User: The target is a DUF7673 domain-containing protein from Pseudomonas: MDMATRSALEHLLALAERDTTQSSKVANFLLAWWNAPENGGFDFADLYGLNQQTASCCGVVFSWIAQNGATPEAIGYAPRFRALALKWHGIK

The starting binder is a nanobody, numbered sequentially along its chain: EVQLVESGGGLVQAGDSLRLSCTASGRYTSFYILAWFRQAPGKEREFVSVIARSVGITDYADSVRGRFSISADSAKNTVYLQMNSLKPEDTAVYYCAVARRASGRRASDEERYDHWGQGTQVTVSS

Here is the predicted structure of the unmutated complex.
Amino acid sequence: MDMATRSALEHLLALAERDTTQSSKVANFLLAWWNAPENGGFDFADLYGLNQQTASCCGVVFSWIAQNGATPEAIGYAPRFRALALKWHGIK
Amino acid sequence: EVQLVESGGGLVQAGDSLRLSCTASGRYTSFYILAWFRQAPGKEREFVSVIARSVGITDYADSVRGRFSISADSAKNTVYLQMNSLKPEDTAVYYCAVARRASGRRASDEERYDHWGQGTQVTVSS
Repeated sequence: MDMATRSALEHLLALAERDTTQSSKVANFLLAWWNAPENGGFDFADLYGLNQQTASCCGVVFSWIAQNGATPEAIGYAPRFRALALKWHGIK
Repeated sequence: EVQLVESGGGLVQAGDSLRLSCTASGRYTSFYILAWFRQAPGKEREFVSVIARSVGITDYADSVRGRFSISADSAKNTVYLQMNSLKPEDTAVYYCAVARRASGRRASDEERYDHWGQGTQVTVSS
């Protein structure tokens, strides 16, 4: 993964790890990449609820996924994505 | 469009076991969490149990913990509620519900869920 795409992914991860109104939408984007059947899909209309920088980062990561066909696990992000899936289910 | 179909309800005696099933059908059955709620006559609907399949996490209302067990069969898009040691106070209409995505809402919050089944009646006689 090139530095520009990694920077975009890191921006998205940092936001998804917070509790802002955009955080859950970005989490859905990332978790759908990882395992949509069991994490849920991503609604493209949710891009309209993101600021322009964040929506652009989704585009950069999406383009990279389309060209490389790799999972977060394949690029060493499995623990961070697992933590994200544990954060957002709302189960105590 | 998705439909949730509950089955397995019925009339049983106190101490009996019963297994409820909820099958999701339709085009897009990708769900983040799947849950059971119940509503007894004259009472508000209450949370019973929830599962997040991708991480294998479950939870239960205190009133059913240790007696009820939730599980899922992802290949069949089905979630189960095994109800053991049933009591008359478990008498209710049981509803299956699903949430499609991450949200800031708690899994016990009815507003978290996007789709609901029609419900199945469970009656436990003493």

Advisor: All structures and effects on binding here are computed predictions rather than measurements.

User: Step 1 makes V50->L + R53->Y in the binder's CDR2. Would that impair recognition of the target?

Advisor: Yes, predicted recognition falls sharply, so the starting design remains the incumbent. Binder V50 rests against target I91, while R53 lies along target E38 and hydrogen-bonds to the P37 backbone. The variant has no reliable pose. Losing a positive side chain beside a glutamate may matter, but neither change is isolated.

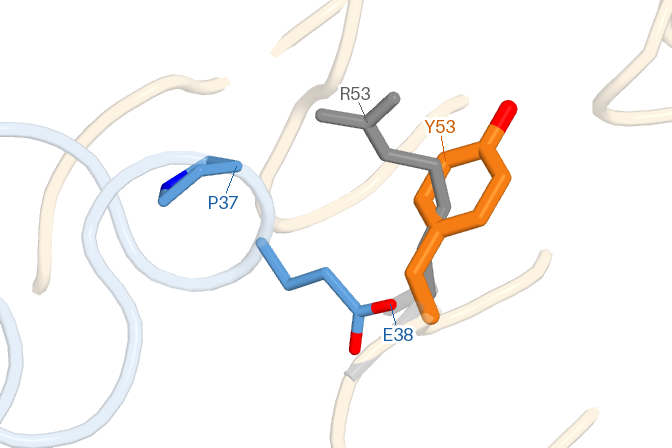
R53->Y near target P37 and E38, with the old side chain gray, the new one orange and target residues blue. In every panel, a dashed line is a polar contact in that particular model; the text follows the consensus of the predictions, so the two can differ.

User: Is step 2, Y32->S + I57->V + R106->S, expected to gain affinity?

Advisor: Yes, predicted affinity improves, and this becomes the incumbent. In CDR1, Y32 lies against target N39, W88 and H89, whereas serine only skims the surface. V57 keeps target I91 and trades L86 for H89. Position 106, in CDR3, grazes target G90 either way. New backbone-to-backbone hydrogen bonds join binder F31 to target P37, R100 to G41, and S103 to W88. Removing the ring may let the loops settle closer, though the changes share the credit.

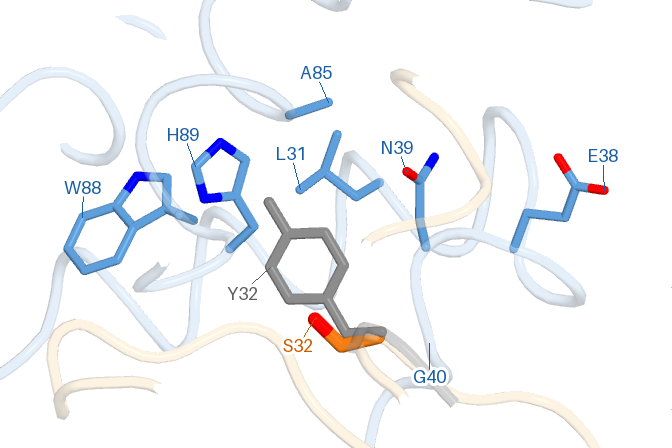
Y32->S among target N39, W88 and H89.

User: Does step 3, I33->M, leave binding unchanged?

Advisor: No, predicted binding drops steeply, and the change is discarded. CDR1's I33 sits against target H89 and I91, and with methionine the complex cannot be placed with confidence. A longer, more flexible chain probably fits this spot less well.

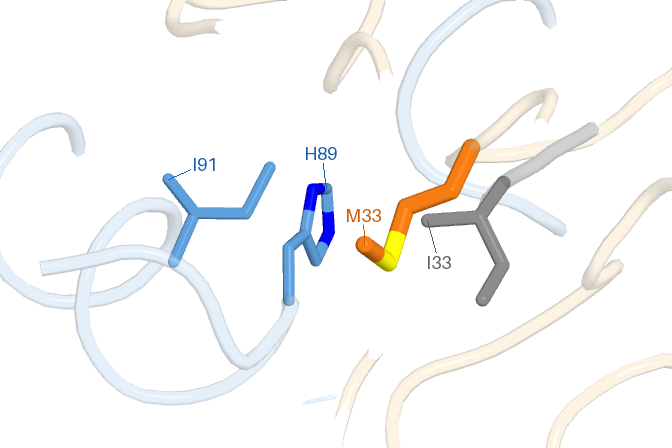
I33->M beside target H89 and I91.

User: Should step 4, G104->T, bind worse than the incumbent?

Advisor: Yes, it is predicted to bind far worse and is set aside. The CDR3 glycine hardly reaches target W88. Threonine leans on that ring, but the backbone bonds gained in step 2 disappear. Branching so near the main chain may distort the loop.

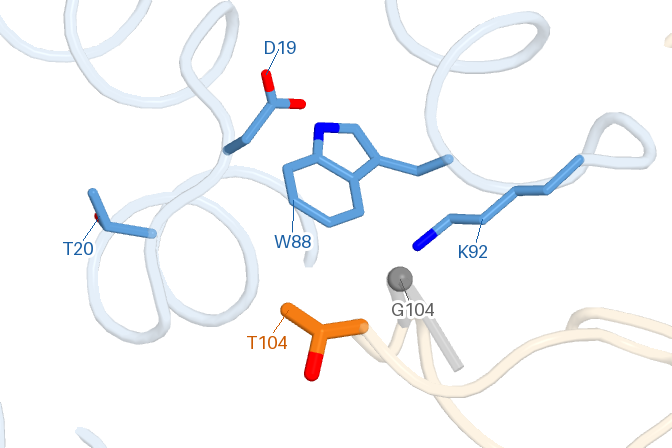
G104->T near target D19 and W88.

User: Is the effect of step 5, F31->Y + R53->Y + D59->F, positive, negative or null?

Advisor: Strongly negative in the prediction, so the incumbent stays. Binder F31 and R53 both bond to the backbone of target P37, and D59 in CDR2 touches target I91. No dependable pose remains. R53->Y also appears in step 1, making it a suspect without singling it out.

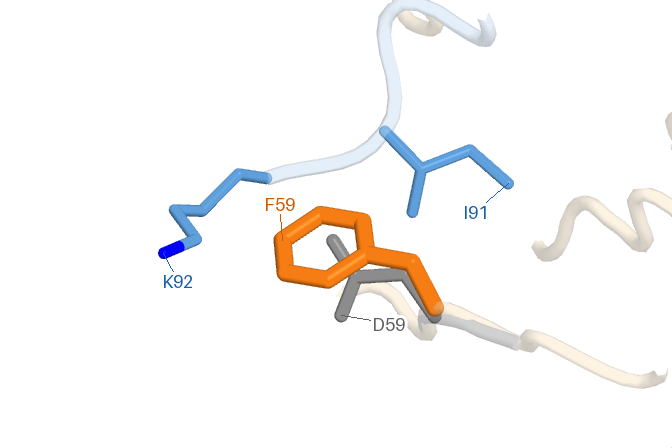
D59->F near target I91 and K92, with the variant laid onto the earlier pose.

User: How does step 6, S32->Y + V57->I + A107->G, look for binding?

Advisor: Very poor in the prediction, and it is dropped. Tyrosine regains target N39, W88 and H89, and isoleucine regains L86. In CDR3, G107 keeps the backbone bond to target G90 but lacks alanine's contact with I91. The backbone bonds from step 2 vanish, suggesting that they matter more than the recovered side-chain contacts.

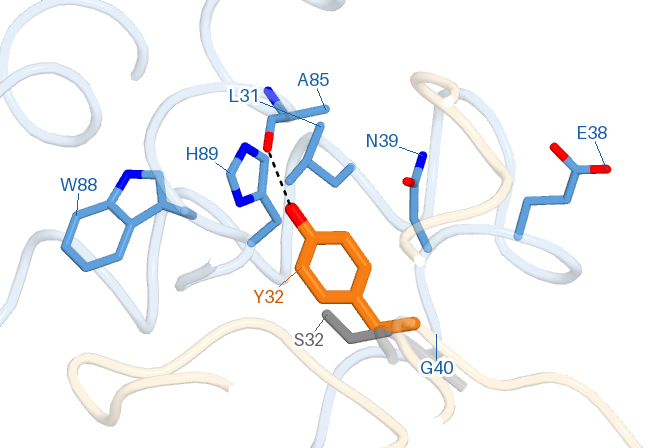
S32->Y among target N39, A85, W88 and H89.

User: Step 7, S54->R + A102->D + R112->S, would impair recognition. True?

Advisor: True, predicted recognition is severely impaired, and the incumbent holds. CDR2's S54 hydrogen-bonds to target N39. In CDR3, A102 contacts target N28 and W88, and R112 bonds to the H89 backbone. The variant finds no convincing pose. Crowding at 54, a charge beside tryptophan or the lost reach of arginine could each contribute.

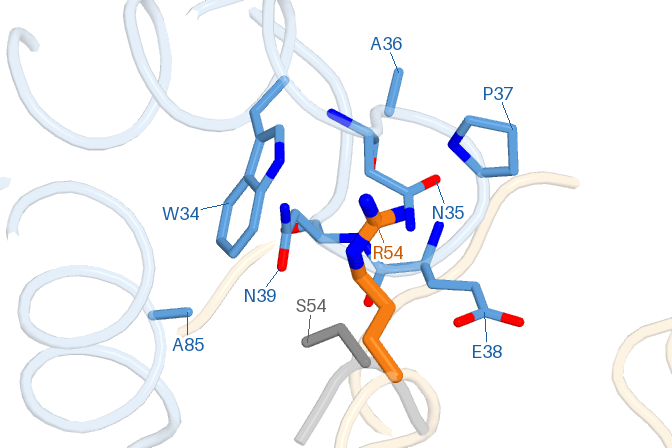
S54->R near target E38 and N39, with the variant laid onto the earlier pose.

User: Does step 8, G104->R, raise affinity?

Advisor: Yes, predicted affinity rises, making this the incumbent. Arginine lies along target W88 and forms a salt bridge with D19, while binder S103 gains a backbone bond to target G90. Unlike threonine, it has the length and charge to pair with the aspartate, which apparently outweighs the like charge of nearby target K87.

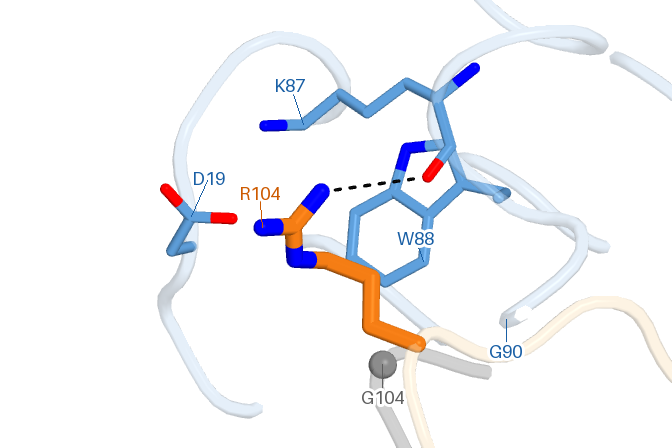
G104->R among target D19, K87 and W88.

User: Is binding unchanged by step 9, D59->W + S103->I + A107->Q?

Advisor: No, predicted binding falls heavily, so none is kept. Binder S103 and A107 pair with the target backbone at W88 and G90, and A107 and D59 touch I91. Larger side chains may obstruct this close approach, but without a trustworthy pose the cause is uncertain.

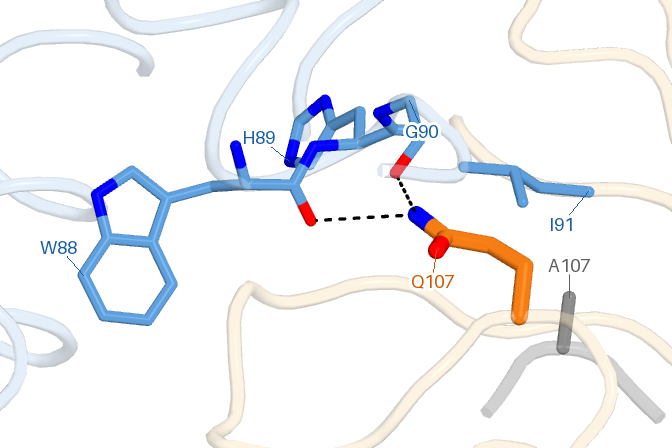
A107->Q beside target G90 and I91.

User: Should step 10, V55->T + R104->K, bind less well than the incumbent?

Advisor: Yes, much less well by prediction, and it is rejected. In CDR2, threonine keeps target L86 but loses A85. Lysine still touches target W88 but bonds to the D19 backbone instead of forming the salt bridge. The binder's backbone bonds to target G41 and W88 also go. Positive charge alone may be insufficient at 104, though the more polar residue at 55 could also cost.

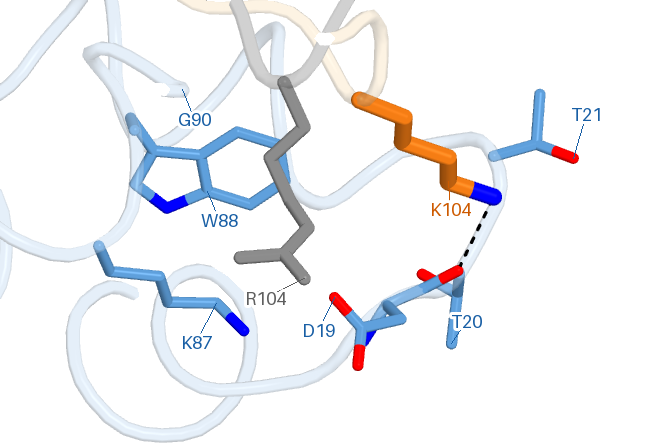
R104->K near target D19 and W88.

User: Is step 11, F31->L + V55->G + V57->N, positive, negative or null for affinity?

Advisor: The predicted effect is strongly negative, leaving the incumbent in place. The pose shifts: binder L31 and G55 make no lasting contact, and N57 only brushes target I91. The valines cover target A85, L86, H89 and I91, so removing their nonpolar surface plausibly unseats CDR2.

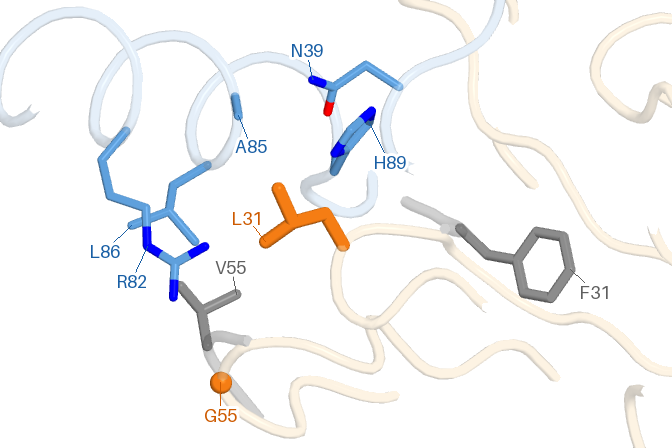
F31->L + V55->G with target N39, A85, L86 and H89, the old binder laid onto the new pose.

User: What is the outlook for step 12, S32->N?

Advisor: Predicted binding deteriorates badly, and serine stays. Binder S32 only lightly touches target E38, N39, G40, W88 and H89, yet asparagine leaves the pose unresolved. The contacts do not explain this, though a larger polar group may be hard to accommodate there.

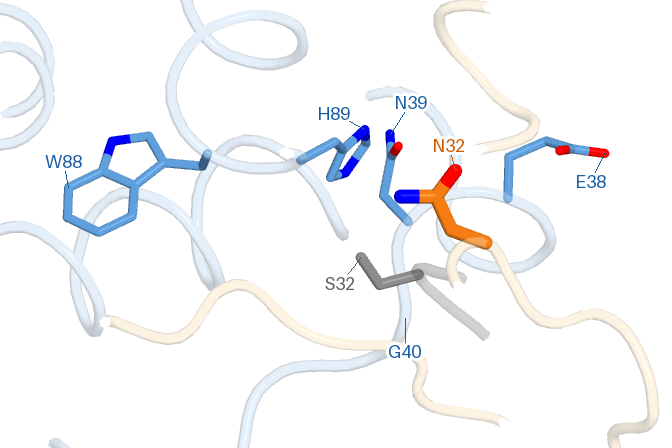
S32->N among target N39, W88 and H89.

User: Would step 13, I33->T + V50->L, impair recognition?

Advisor: Yes, predicted recognition declines, and the pair is not retained. Leucine keeps valine's contact with target I91. Threonine replaces nonpolar contact with target H89 and I91 by hydrogen bonding to H89. Binder V55 also loses target A85, and V57 loses H89. The new hydrogen bonds seem not to repay the lost packing.

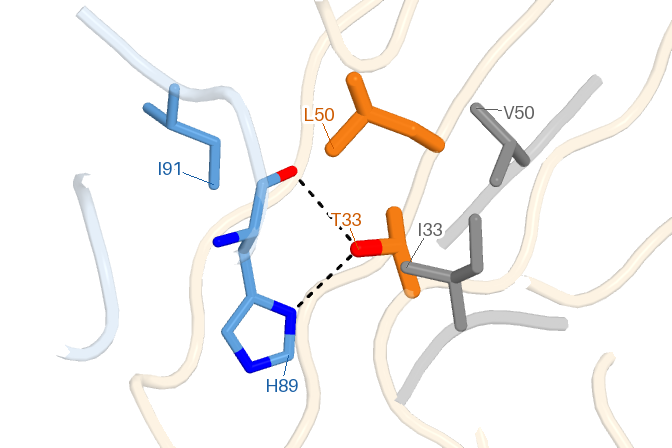
I33->T + V50->L beside target H89 and I91.

User: Is step 14, D59->N + R112->V, a gain in affinity?

Advisor: No, predicted affinity is greatly reduced, so the incumbent stands. No reliable pose emerges. Asparagine removes a charge from the binder residue beside target I91, and valine cannot supply arginine's hydrogen bond to the target H89 backbone. R112 is also replaced in step 7, which hints at its importance without isolating it.

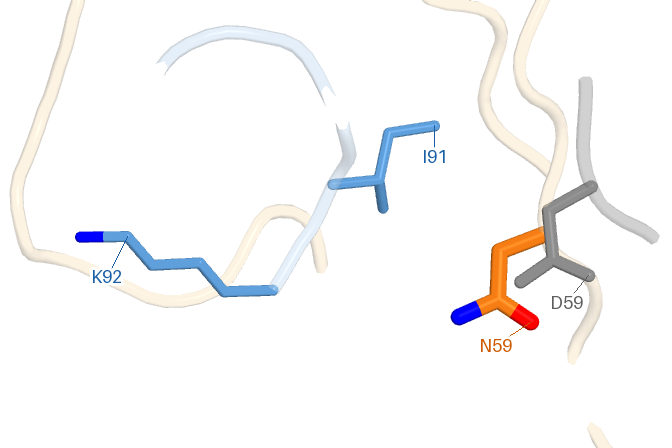
D59->N near target I91 and K92.

User: Does step 15, S32->Y + V55->T, leave binding as it is?

Advisor: No, predicted binding goes down, and neither is adopted. Tyrosine again fills the space by target N39, W88 and H89, and this time threonine keeps both A85 and L86. Binder S30 loses target A36 and G40, and framework S74 loses its bond to target E38. As in step 6, a variant with more contact at 32 fares worse overall.

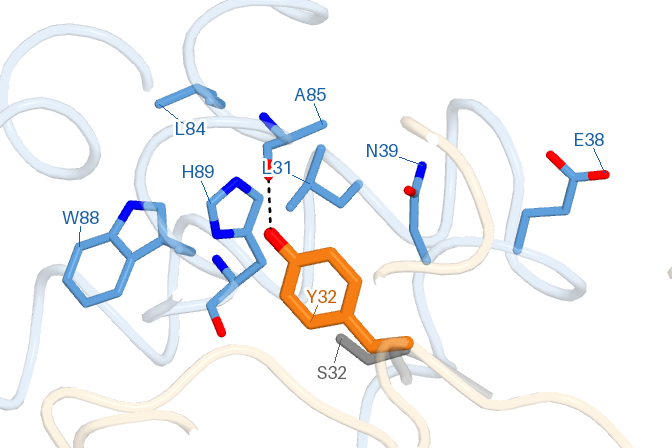
S32->Y among target N39, A85, W88 and H89.

User: Should step 16, F31->L, bind worse than the incumbent?

Advisor: No, it is predicted to bind about equally, and the incumbent keeps F31. Leucine preserves the bond to target P37, which uses only main-chain atoms, although binder I33 loses contact with target H89. This suggests that the loss in step 11 involves the changes at 55 and 57.

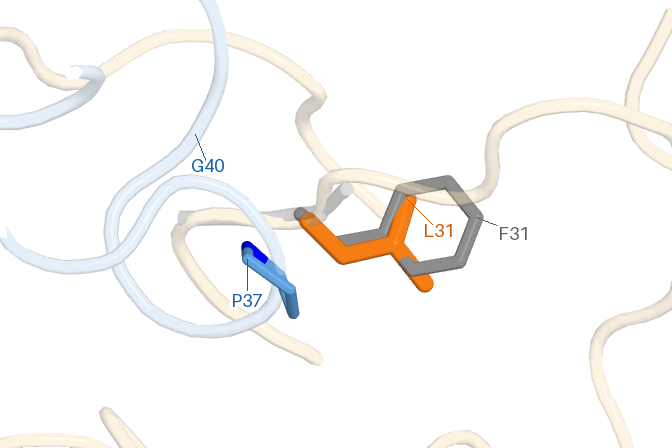
F31->L near target P37 and G40.

User: Is the effect of step 17, T29->Y + I33->V + R53->S, positive, negative or null?

Advisor: Negative by a wide predicted margin, so nothing carries forward. CDR1 position 29 just grazes target P37 either way. Valine keeps target H89 but loses I91, while serine gives up the bond to P37 and scarcely reaches E38. Binder S103 also loses its backbone bonds to target W88 and G90. The shorter side chains may leave the loops less supported.

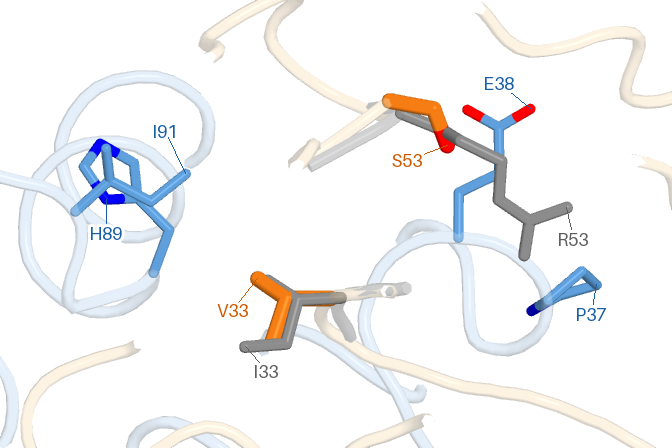
I33->V + R53->S with target P37, E38, H89 and I91.

User: How does step 18, A102->P + S108->Y, look for binding?

Advisor: Promising: predicted binding improves, and this becomes the incumbent. Proline gives up alanine's backbone bond to target N28 and its contact with W88, nestling instead against target N28 and L31. Where S108 makes no lasting contact, tyrosine lies against target I91 and K92 and hydrogen-bonds to the K92 backbone. Binder R100 loses its bond to target G41. Added surface and a stiffer CDR3 may both help, but their shares are unknown.

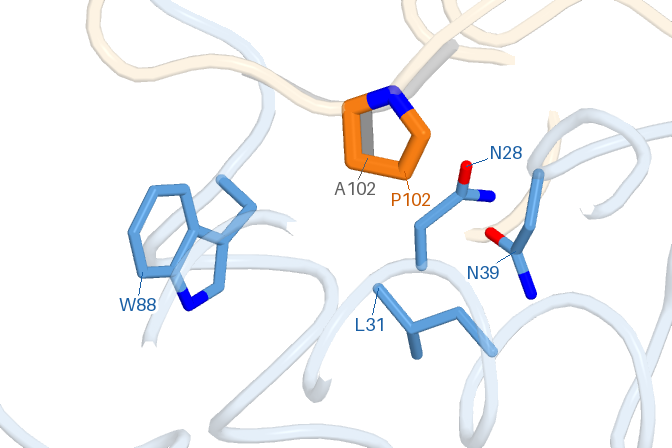
A102->P near target N28, L31 and W88.

User: Which design is best overall?

Advisor: The step 18 design, carrying Y32->S + I57->V + A102->P + G104->R + R106->S + S108->Y, has a confidently modelled interface and is predicted to bind far better than the start: EVQLVESGGGLVQAGDSLRLSCTASGRYTSFSILAWFRQAPGKEREFVSVIARSVGVTDYADSVRGRFSISADSAKNTVYLQMNSLKPEDTAVYYCAVARRPSRRSAYDEERYDHWGQGTQVTVSS

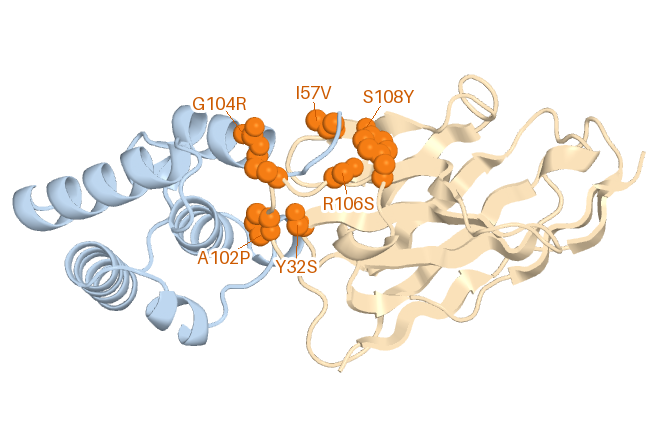
The final complex, target pale blue and binder pale orange, with side chains that differ from the start as orange spheres.

User: What does this target want from a binder?

Advisor: The predictions favor close backbone pairing with the target's W88 to K92 loop, through small binder residues at 103 and 107, supported by R112. Nonpolar I33, V50, V55 and V57 cover target A85, L86, H89 and I91. Binder R104 pairs with target D19, and R101 with D43 and D46. Binder R53, S54 and the backbone at 31 hold target P37 to N39. Serine is favored at 32, and P102 with Y108 is favored as a pair.

The predictions argue against asparagine at 32, methionine at 33 and threonine at 104, and tolerate leucine at 31. Less certainly, since these changes come in groups, they disfavor tyrosine at 32, lysine at 104, polar replacements for the nonpolar residues, and replacing R53, D59 or R112. Extra side-chain contact tends not to pay when it disrupts the backbone pairing with target W88.